# Side-chain changes in a minibinder against an SseB N-terminal domain-containing protein

The surface covered by this binder combined a largely nonpolar helix face with neighboring β-strands, which offered both side chains for packing and backbone groups for hydrogen bonding. It belonged to an SseB protein N-terminal domain-containing protein from Phycisphaerae. All structures and binding effects described here were computed, not measured.

Target sequence, possibly a single domain of the protein: MVRIETTTYDHAVEQLHQTGTTQARKRVWDLINSQPSLYFVQCGSGSSVVPWVMFEGDEPMAMVFTSWERAKQAAASCIEQKHEIRVVGLPTNAASMYINAIAAQGVPTVCFNHGPQRFDAPMDEVLIAVGSLTRL

Starting design, a 69-residue minibinder with three helices: SRREREEARFERRFLEALREAGALFYIGERVPPTREVVREILARLISFEELKARALREGRRGNHFDLDR

This is the structural model for those sequences.
């Protein structure tokens, strides 16, 4: 099993930000898809715990992470302490299914690794990129 | 109902995918996939309209809601 170091992902995203090329974008997707699991956050209180989404204006974004540590740090910095935070790590096939379920809820965008090195993609691109690895 | 049947089918296939992998990460630890854990994870999926309506009723909660326009 091949592990991707955090700095390798951050470097690839920086190259994408600087160049904007299809090849740079593909490199980021390859790194995301090489992860054995993807991580998600659920937040709220009691029976009101739901998937963490962020809004820019009226546009919700689903929050996805390539590691538990990234998910925990982002949630801690963005979500008020009174909220319960649950980090869920799903192996790739299950993660793809979970993302599809979020997409069915009408969420149009995914934010990977929220923070200075975030990578945003429209949901239709995410479903293709992440779903293609589950079709082995 | 049709919706209930579709949800049960999704739950079953989701659990099967997790069992193929052997474990998942849940609330700070690696755990074996069980029906109870899957149900808990999936029980909180709600529509985008419900998320927006809840945020409106409860106001802003941390940085993950922006209701001003």
């Amino acid at each position: 099993m091949v592990r991707i170091e955090t700095t390798t992902y951050d470097h690839a995203v920086e190259q994408l930000h600087q160049t904007g090329t299809t090849q740079a974008r593909k490199r980021v997707w390859d790194l995301i898809n090489s992860q054995p699991s993807l991580y998600f956050v659920q937040c709220g209180s009691g029976s009101s715990v739901v998937p963490w989404v962020m809004f820019e204006g009226d546009e919700p974004m689903a929050m996805v992470f390539t590691s538990w540590e990234r998910a925990k740090q982002a949630a801690a910095s963005c979500i008020e302490q009174k909220h319960e935070i649950r980090v869920v790590g799903l192996p790739t096939n299950a993660a793809s299914m979970y993302i599809n379920a979020i997409a069915a809820q009408g969420v149009p965008t995914v934010c990977f690794n929220h923070g200075p090195q975030r990578f945003d993609a429209p949901m239709d691109e995410v479903l293709i990129a992440v779903g293609s690895l589950t079709r082995l | 109902s049709r919706r209930e049947r579709e949800e049960a089918r999704f739950e079953r296939r989701f659990l099967e995918a997790l069992r193929e992998a052997g474990a998942l990460f849940y609330i700070g630890e690696r755990v074996p996939p069980t029906r109870e854990v899957v149900r808990e994870i999936l029980a909180r999926l709600i529509s985008f309209e419900e998320l927006k309506a809840r945020a409106l009723r409860e106001g802003r909660r941390g940085n993950h809601f922006d209701l001003d326009r």

Each round applied one or more changes to the working design, the best variant up to that point. Target residues are labelled as such, and all others belong to the binder.

## Round 1: F25L

After F25L, the predicted affinity for the target was lower. In the loop following helix 1, F25 had rested against target Y39, W68 and G89, forming a backbone hydrogen bond with the glycine. The variant could not be placed reliably, but leucine plausibly covered this aromatic patch less well than a flat ring.

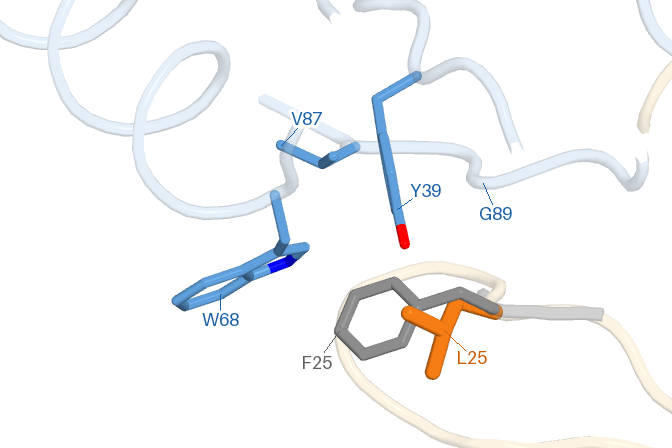
F25L is shown with the old side chain in gray, the new one in orange, and target Y39, W68, V87 and G89 in blue. In every panel, a dashed line is a polar contact in that particular model; the discussion ignores those that don't recur across predictions.

## Round 2: L42F

Introduced into this binder, L42F was a setback for predicted binding. L42, in helix 2, had only grazed target Y98. No dependable complex emerged with phenylalanine, so a poor fit for the larger ring remained only a possible explanation.

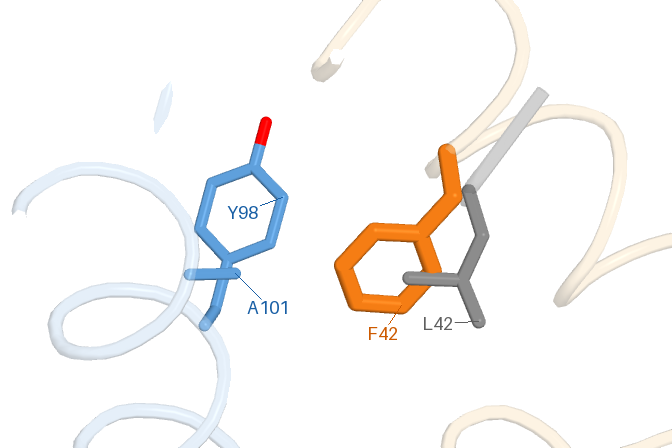
L42F is shown beside target Y98 and A101.

## Round 3: A21G+Y26R+R61V

With A21G+Y26R+R61V included, the binder was expected to underperform the working design. A21 in helix 1 had touched target P91, and loop residue Y26 had lain against target V88, while R61 had no lasting contact. Glycine removes a methyl group and tends to loosen helices, but the variant's position was uncertain and the three effects could not be separated.

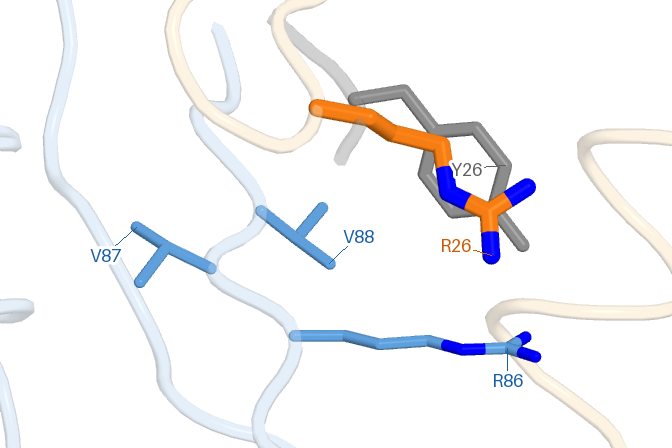
Y26R is shown with target R86, V87 and V88.

## Round 4: Y26R

After Y26R alone, the computed affinity fell, and the binder had no well-defined placement. The change replaced the ring lying on target V88 with a flexible, positively charged chain. Lost packing and repulsion from nearby target R86 were both reasonable explanations.

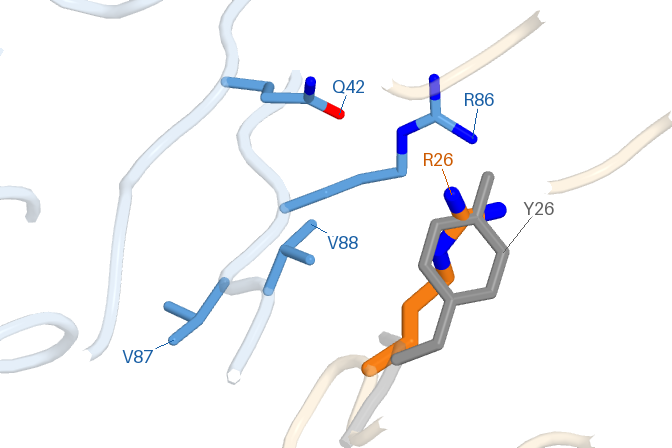
Y26R is shown near target Q42, R86, V87 and V88.

## Round 5: I27Q+E40A+E58S

The combination I27Q+E40A+E58S was detrimental to modelled binding. Loop residue I27 had leaned on target R86 and paired its backbone with target V87. E40 in helix 2 had only brushed target R86, and E58 in helix 3 had no persistent partner. Removing nonpolar packing and a negative charge near the arginine may have mattered, although no trustworthy structure showed this.

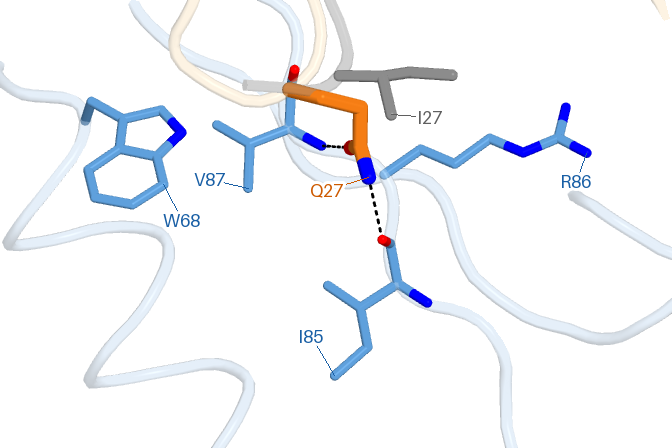
I27Q is shown with target W68, I85, R86 and V87.

## Round 6: F10A

As long as it carried F10A, the binder was predicted to fall far behind the working design. F10 had reached from helix 1 to M97 and A101 on the target helix. The variant's placement was unresolved, but alanine's methyl group was probably too short to preserve this hydrophobic packing.

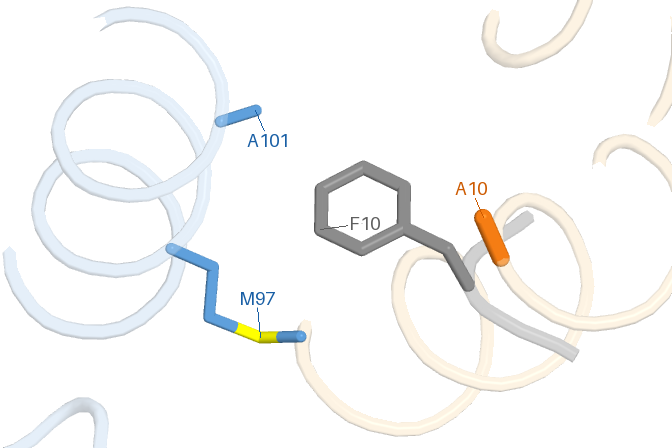
F10A is shown opposite target M97 and A101.

## Round 7: F14L+F48L+N63K

After F14L+F48L+N63K, the predicted affinity was far lower. F14 in helix 1 had nestled among target L90, A94, M97 and Y98. F48 in helix 3 had met target P60 and Q105, with a backbone hydrogen bond to the latter, while loop residue N63 had no stable contact. Shrinking the well-surrounded F14 was a plausible cause, but it was not tested alone and the variant gave no reliable complex.

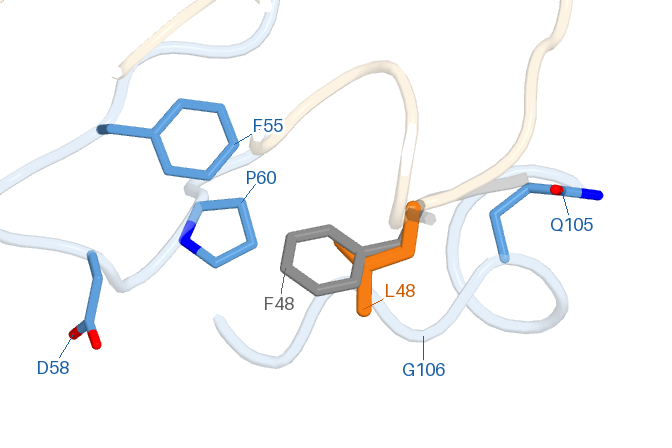
F48L is shown with target F55, D58, P60, Q105 and G106.

## Round 8: E40R+F48L+N63K

Introduced together, E40R+F48L+N63K set predicted binding back and left the binder's position in doubt. E40R put a positive charge where glutamate had skimmed target R86, and F48L again removed the ring from target P60 and Q105. The loss was smaller than in round 7, suggesting that F14L cost more than E40R alongside the two shared changes.

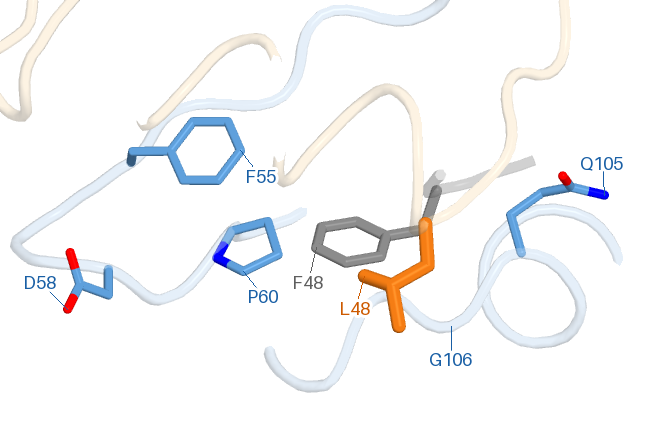
F48L is shown near target F55, D58, P60, Q105 and G106.

## Round 9: A23L

With A23L in place, the binder was expected to trail the working design by a wide margin. This loop alanine had made only glancing contact with target P91, so lost packing hardly explained the result. The variant could not be positioned with confidence, and leucine may have crowded the interface or distorted the loop.

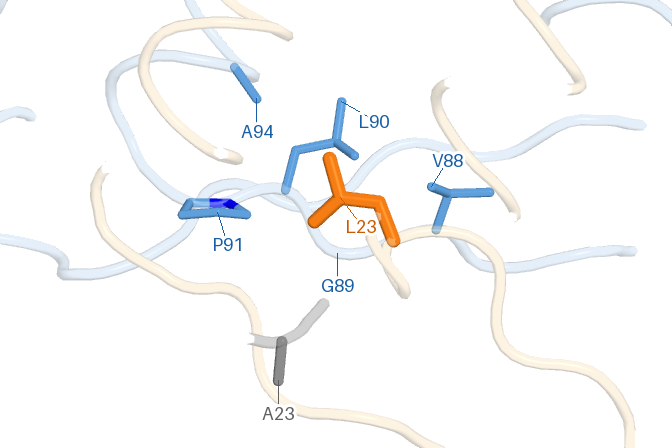
The A23L variant is laid onto the earlier design's pose, beside target V88, G89, L90, P91 and A94.

## Round 10: L45A

After L45A, the modelled affinity was lower. L45 in helix 3 had pressed against target Y98. Shortening it probably left that ring less covered, though the new arrangement remained uncertain.

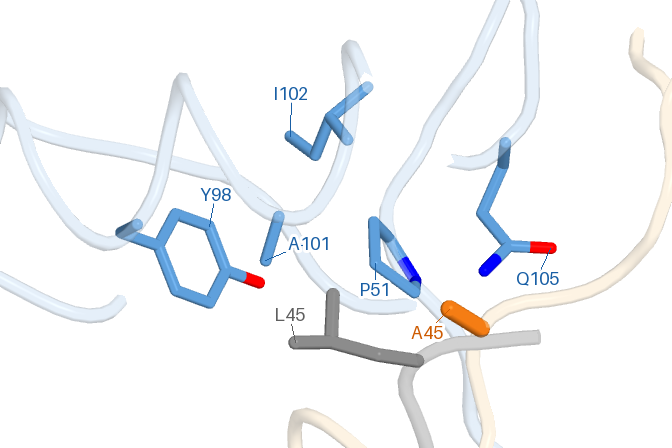
L45A is shown with target P51, Y98, A101, I102 and Q105.

## Round 11: Y26D+S47R+K52N

In this binder, Y26D+S47R+K52N was unfavorable for predicted binding. Y26 had covered target V88, while in helix 3 the S47 backbone had hydrogen-bonded to target Q105 and K52 had just reached target D58. No convincing complex was obtained. Both charged replacements for Y26 had now accompanied losses, consistent with a need for the ring, although aspartate was not tested alone. The starting sequence remained the working design.

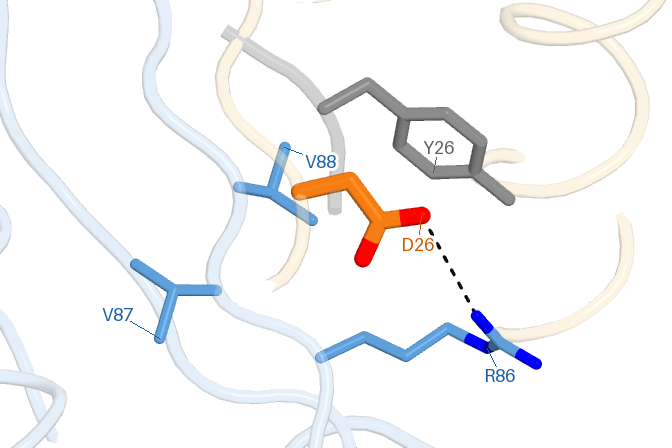
Y26D is shown beside target R86, V87 and V88.

## Round 12: I27N+I46F+F48L

With I27N+I46F+F48L included, the binder was predicted to outbind the working design by a wide margin. N27 kept isoleucine's contact with target R86 and its backbone bond to target V87. In helix 3, position 46 left target V50 and only grazed target Q105. L48 still lay against target Q105, but lacked the former backbone pairing there and the contact with target P60.

These local contacts did not explain the gain. However, the whole binder shifted, and Y26 now both packed against and hydrogen-bonded to target R86, so the benefit may have come from the new seating. No single change could be credited, and all three were carried forward.

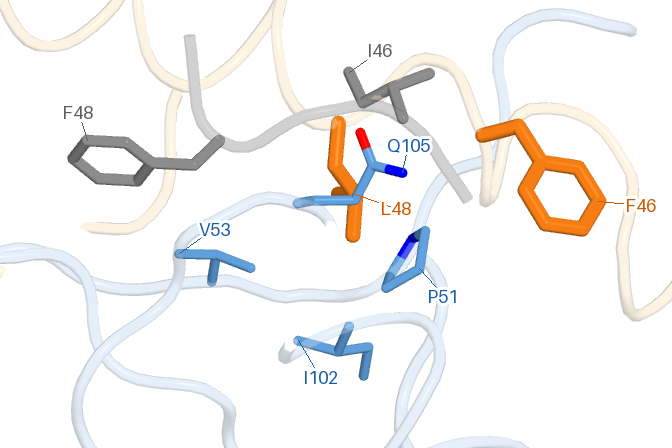
F48L and I46F are shown with target P51, V53, I102 and Q105, with the old binder laid onto the new pose.

## Round 13: F25L

After F25L was made in the new working design, the computed affinity was lower. L25 retained the packing and backbone bond at target G89 and also touched target Y39. Elsewhere, the A17 backbone bonded to target N93, and N63 met target W52. The contacts did not account for the loss, but phenylalanine had now been preferred in both backgrounds.

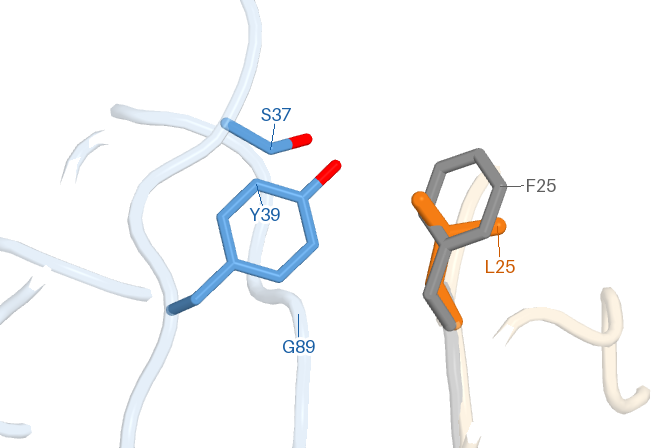
F25L is shown with target S37, Y39 and G89.

## Round 14: L45G+F46T+F65W

Introduced as a set, L45G+F46T+F65W was a severe setback for predicted binding. L45 had sat against target Y98 and A101, whereas F46 and loop residue F65 had only skimmed target Q105 and V53, respectively. The variant had no dependable placement. Glycine could have removed packing and weakened helix 3, in keeping with round 10, but the other changes may have contributed.

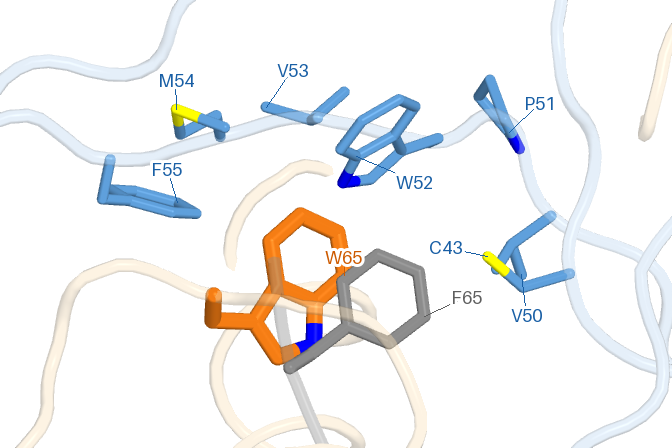
F65W is shown with target C43 and the stretch from V50 to F55.

## Round 15: H64L

Carrying H64L, the binder was expected to outperform the working design. In the C-terminal loop, H64 had lightly touched target F55 and C78. L64 settled against target V53 and F55 and formed a backbone-to-backbone hydrogen bond with the valine. A nonpolar side chain apparently suited this patch and helped align the loop with the target strand.

Elsewhere, L48 reached target V53, E49 met target Q105, and E40 exchanged its salt bridge with target R86 for a backbone hydrogen bond. H64L was kept.

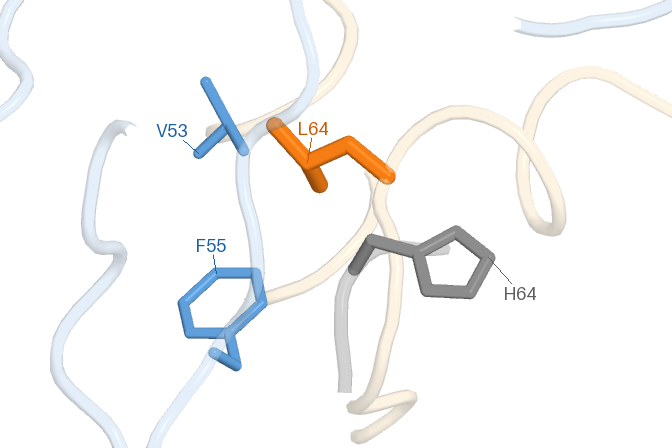
H64L is shown with target V53 and F55, with the old binder laid onto the new pose.

## Round 16: K52I

After K52I, the predicted affinity was higher. K52 in helix 3 had lain along target P60 and G106, whereas isoleucine contacted target F55 and P60. Its branched hydrocarbon probably matched these nonpolar rings better than a charged lysine. L56 also gained contact with target D58, and N63 traded packing against target M54 for a hydrogen bond to the backbone of target C78. K52I joined the working design.

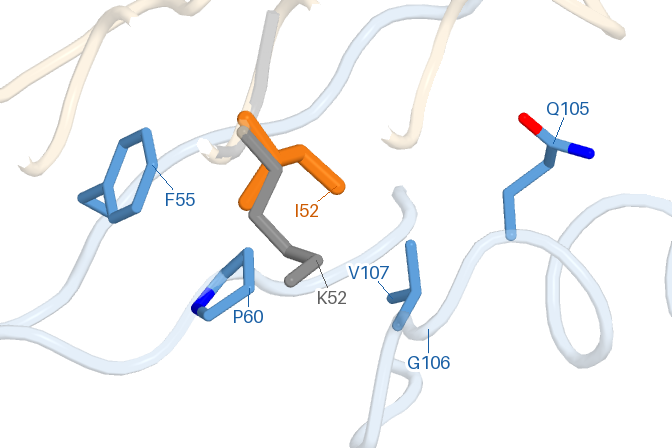
K52I is shown with target F55, P60, Q105, G106 and V107.

## Round 17: F14W+L18V+R44S

The combination F14W+L18V+R44S was a major setback for modelled binding. In helix 1, W14 kept contact with target L90, A94 and M97 and bonded to the alanine's backbone, but lost target Y98. V18 lost target P91 and scarcely reached target A94. Loop residue S44 stayed against target V50 and added a bond to the backbone of target V49.

R61 gained contact with target D58 as L56 lost it, and A17 parted from target A94. Poorer packing along helix 1 may have outweighed the new hydrogen bonds, although no change was isolated.

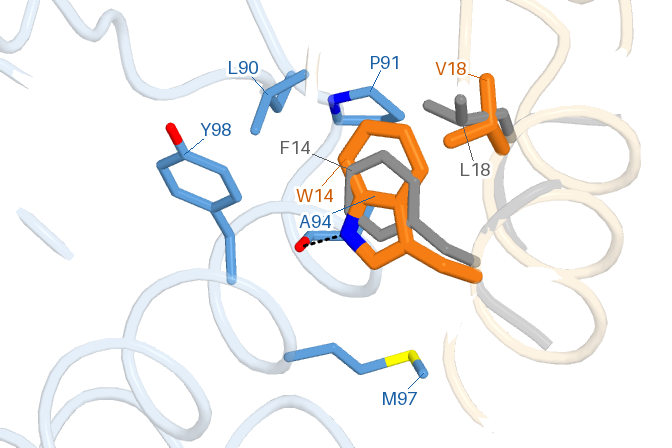
F14W and L18V are shown with target L90, P91, A94, M97 and Y98.

## Round 18: A17I+L24Y+F25Q

As long as A17I+L24Y+F25Q was included, the binder was predicted to lag behind the working design. I17 in helix 1 kept target A94 and added target N93, while loop position 24 remained marginal to the interface. Q25 preserved the backbone bond to target G89 but lost the packing against target Y39 and G89. New contacts from R13 to target M97 and from I41 to target Y98 did not compensate. Loss of the F25 ring was a plausible cause, given rounds 1 and 13, but was not separated from the other changes.

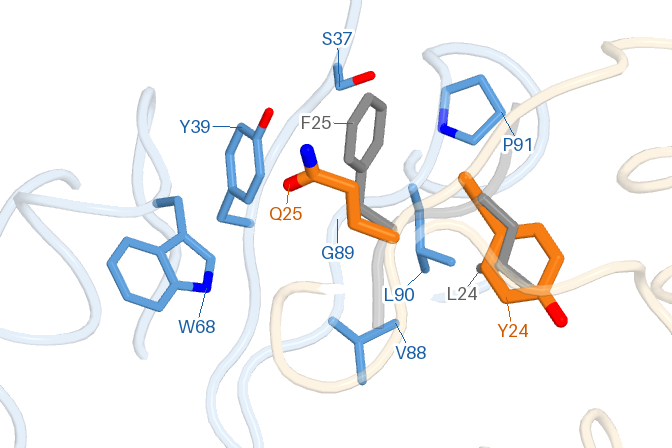
F25Q and L24Y are shown with target S37, Y39, W68 and V88 through P91.

## The resulting design

The best design carried I27N+I46F+F48L+K52I+H64L. Its predicted binding was far better than that of the start, and its interface was modelled with confidence.

Final sequence: SRREREEARFERRFLEALREAGALFYNGERVPPTREVVREILARLFSLEELIARALREGRRGNLFDLDR

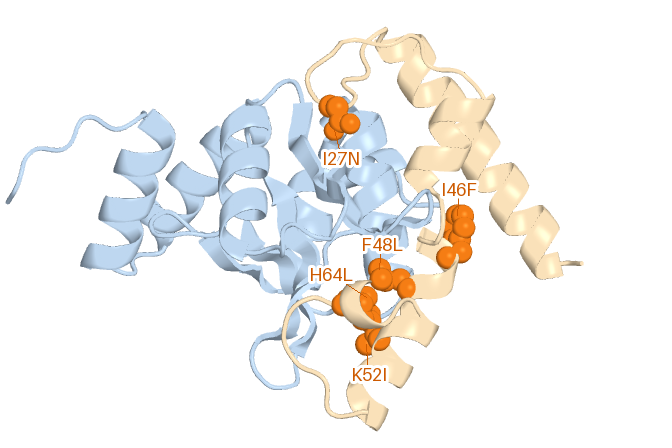
The whole final complex is shown with the target in pale blue, the binder in pale orange, and side chains that differ from the start as orange spheres.

## What this target wants from a binder

Around the target helix bearing A94, M97, Y98 and A101, the predictions favored fitted hydrophobic side chains: phenylalanine at binder positions 10 and 14, and leucine at 18, 42 and 45. The evidence for 14 and 18 came only from combined changes. Along the target strand from R86 to G89, they favored aromatic F25 and Y26, with backbone hydrogen bonds from positions 25 and 27. N27, F46 and L48 were supported as a group. Near target V53, F55 and P60, nonpolar I52 and L64 each improved predicted binding.

The predictions disfavored trimming F10 or L45 to alanine, replacing the rings at 25 and 26, and adding bulk at the lightly contacting A23 and L42. Overall, they favored nonpolar side chains sized to each patch, alongside backbone pairing with the target's strands.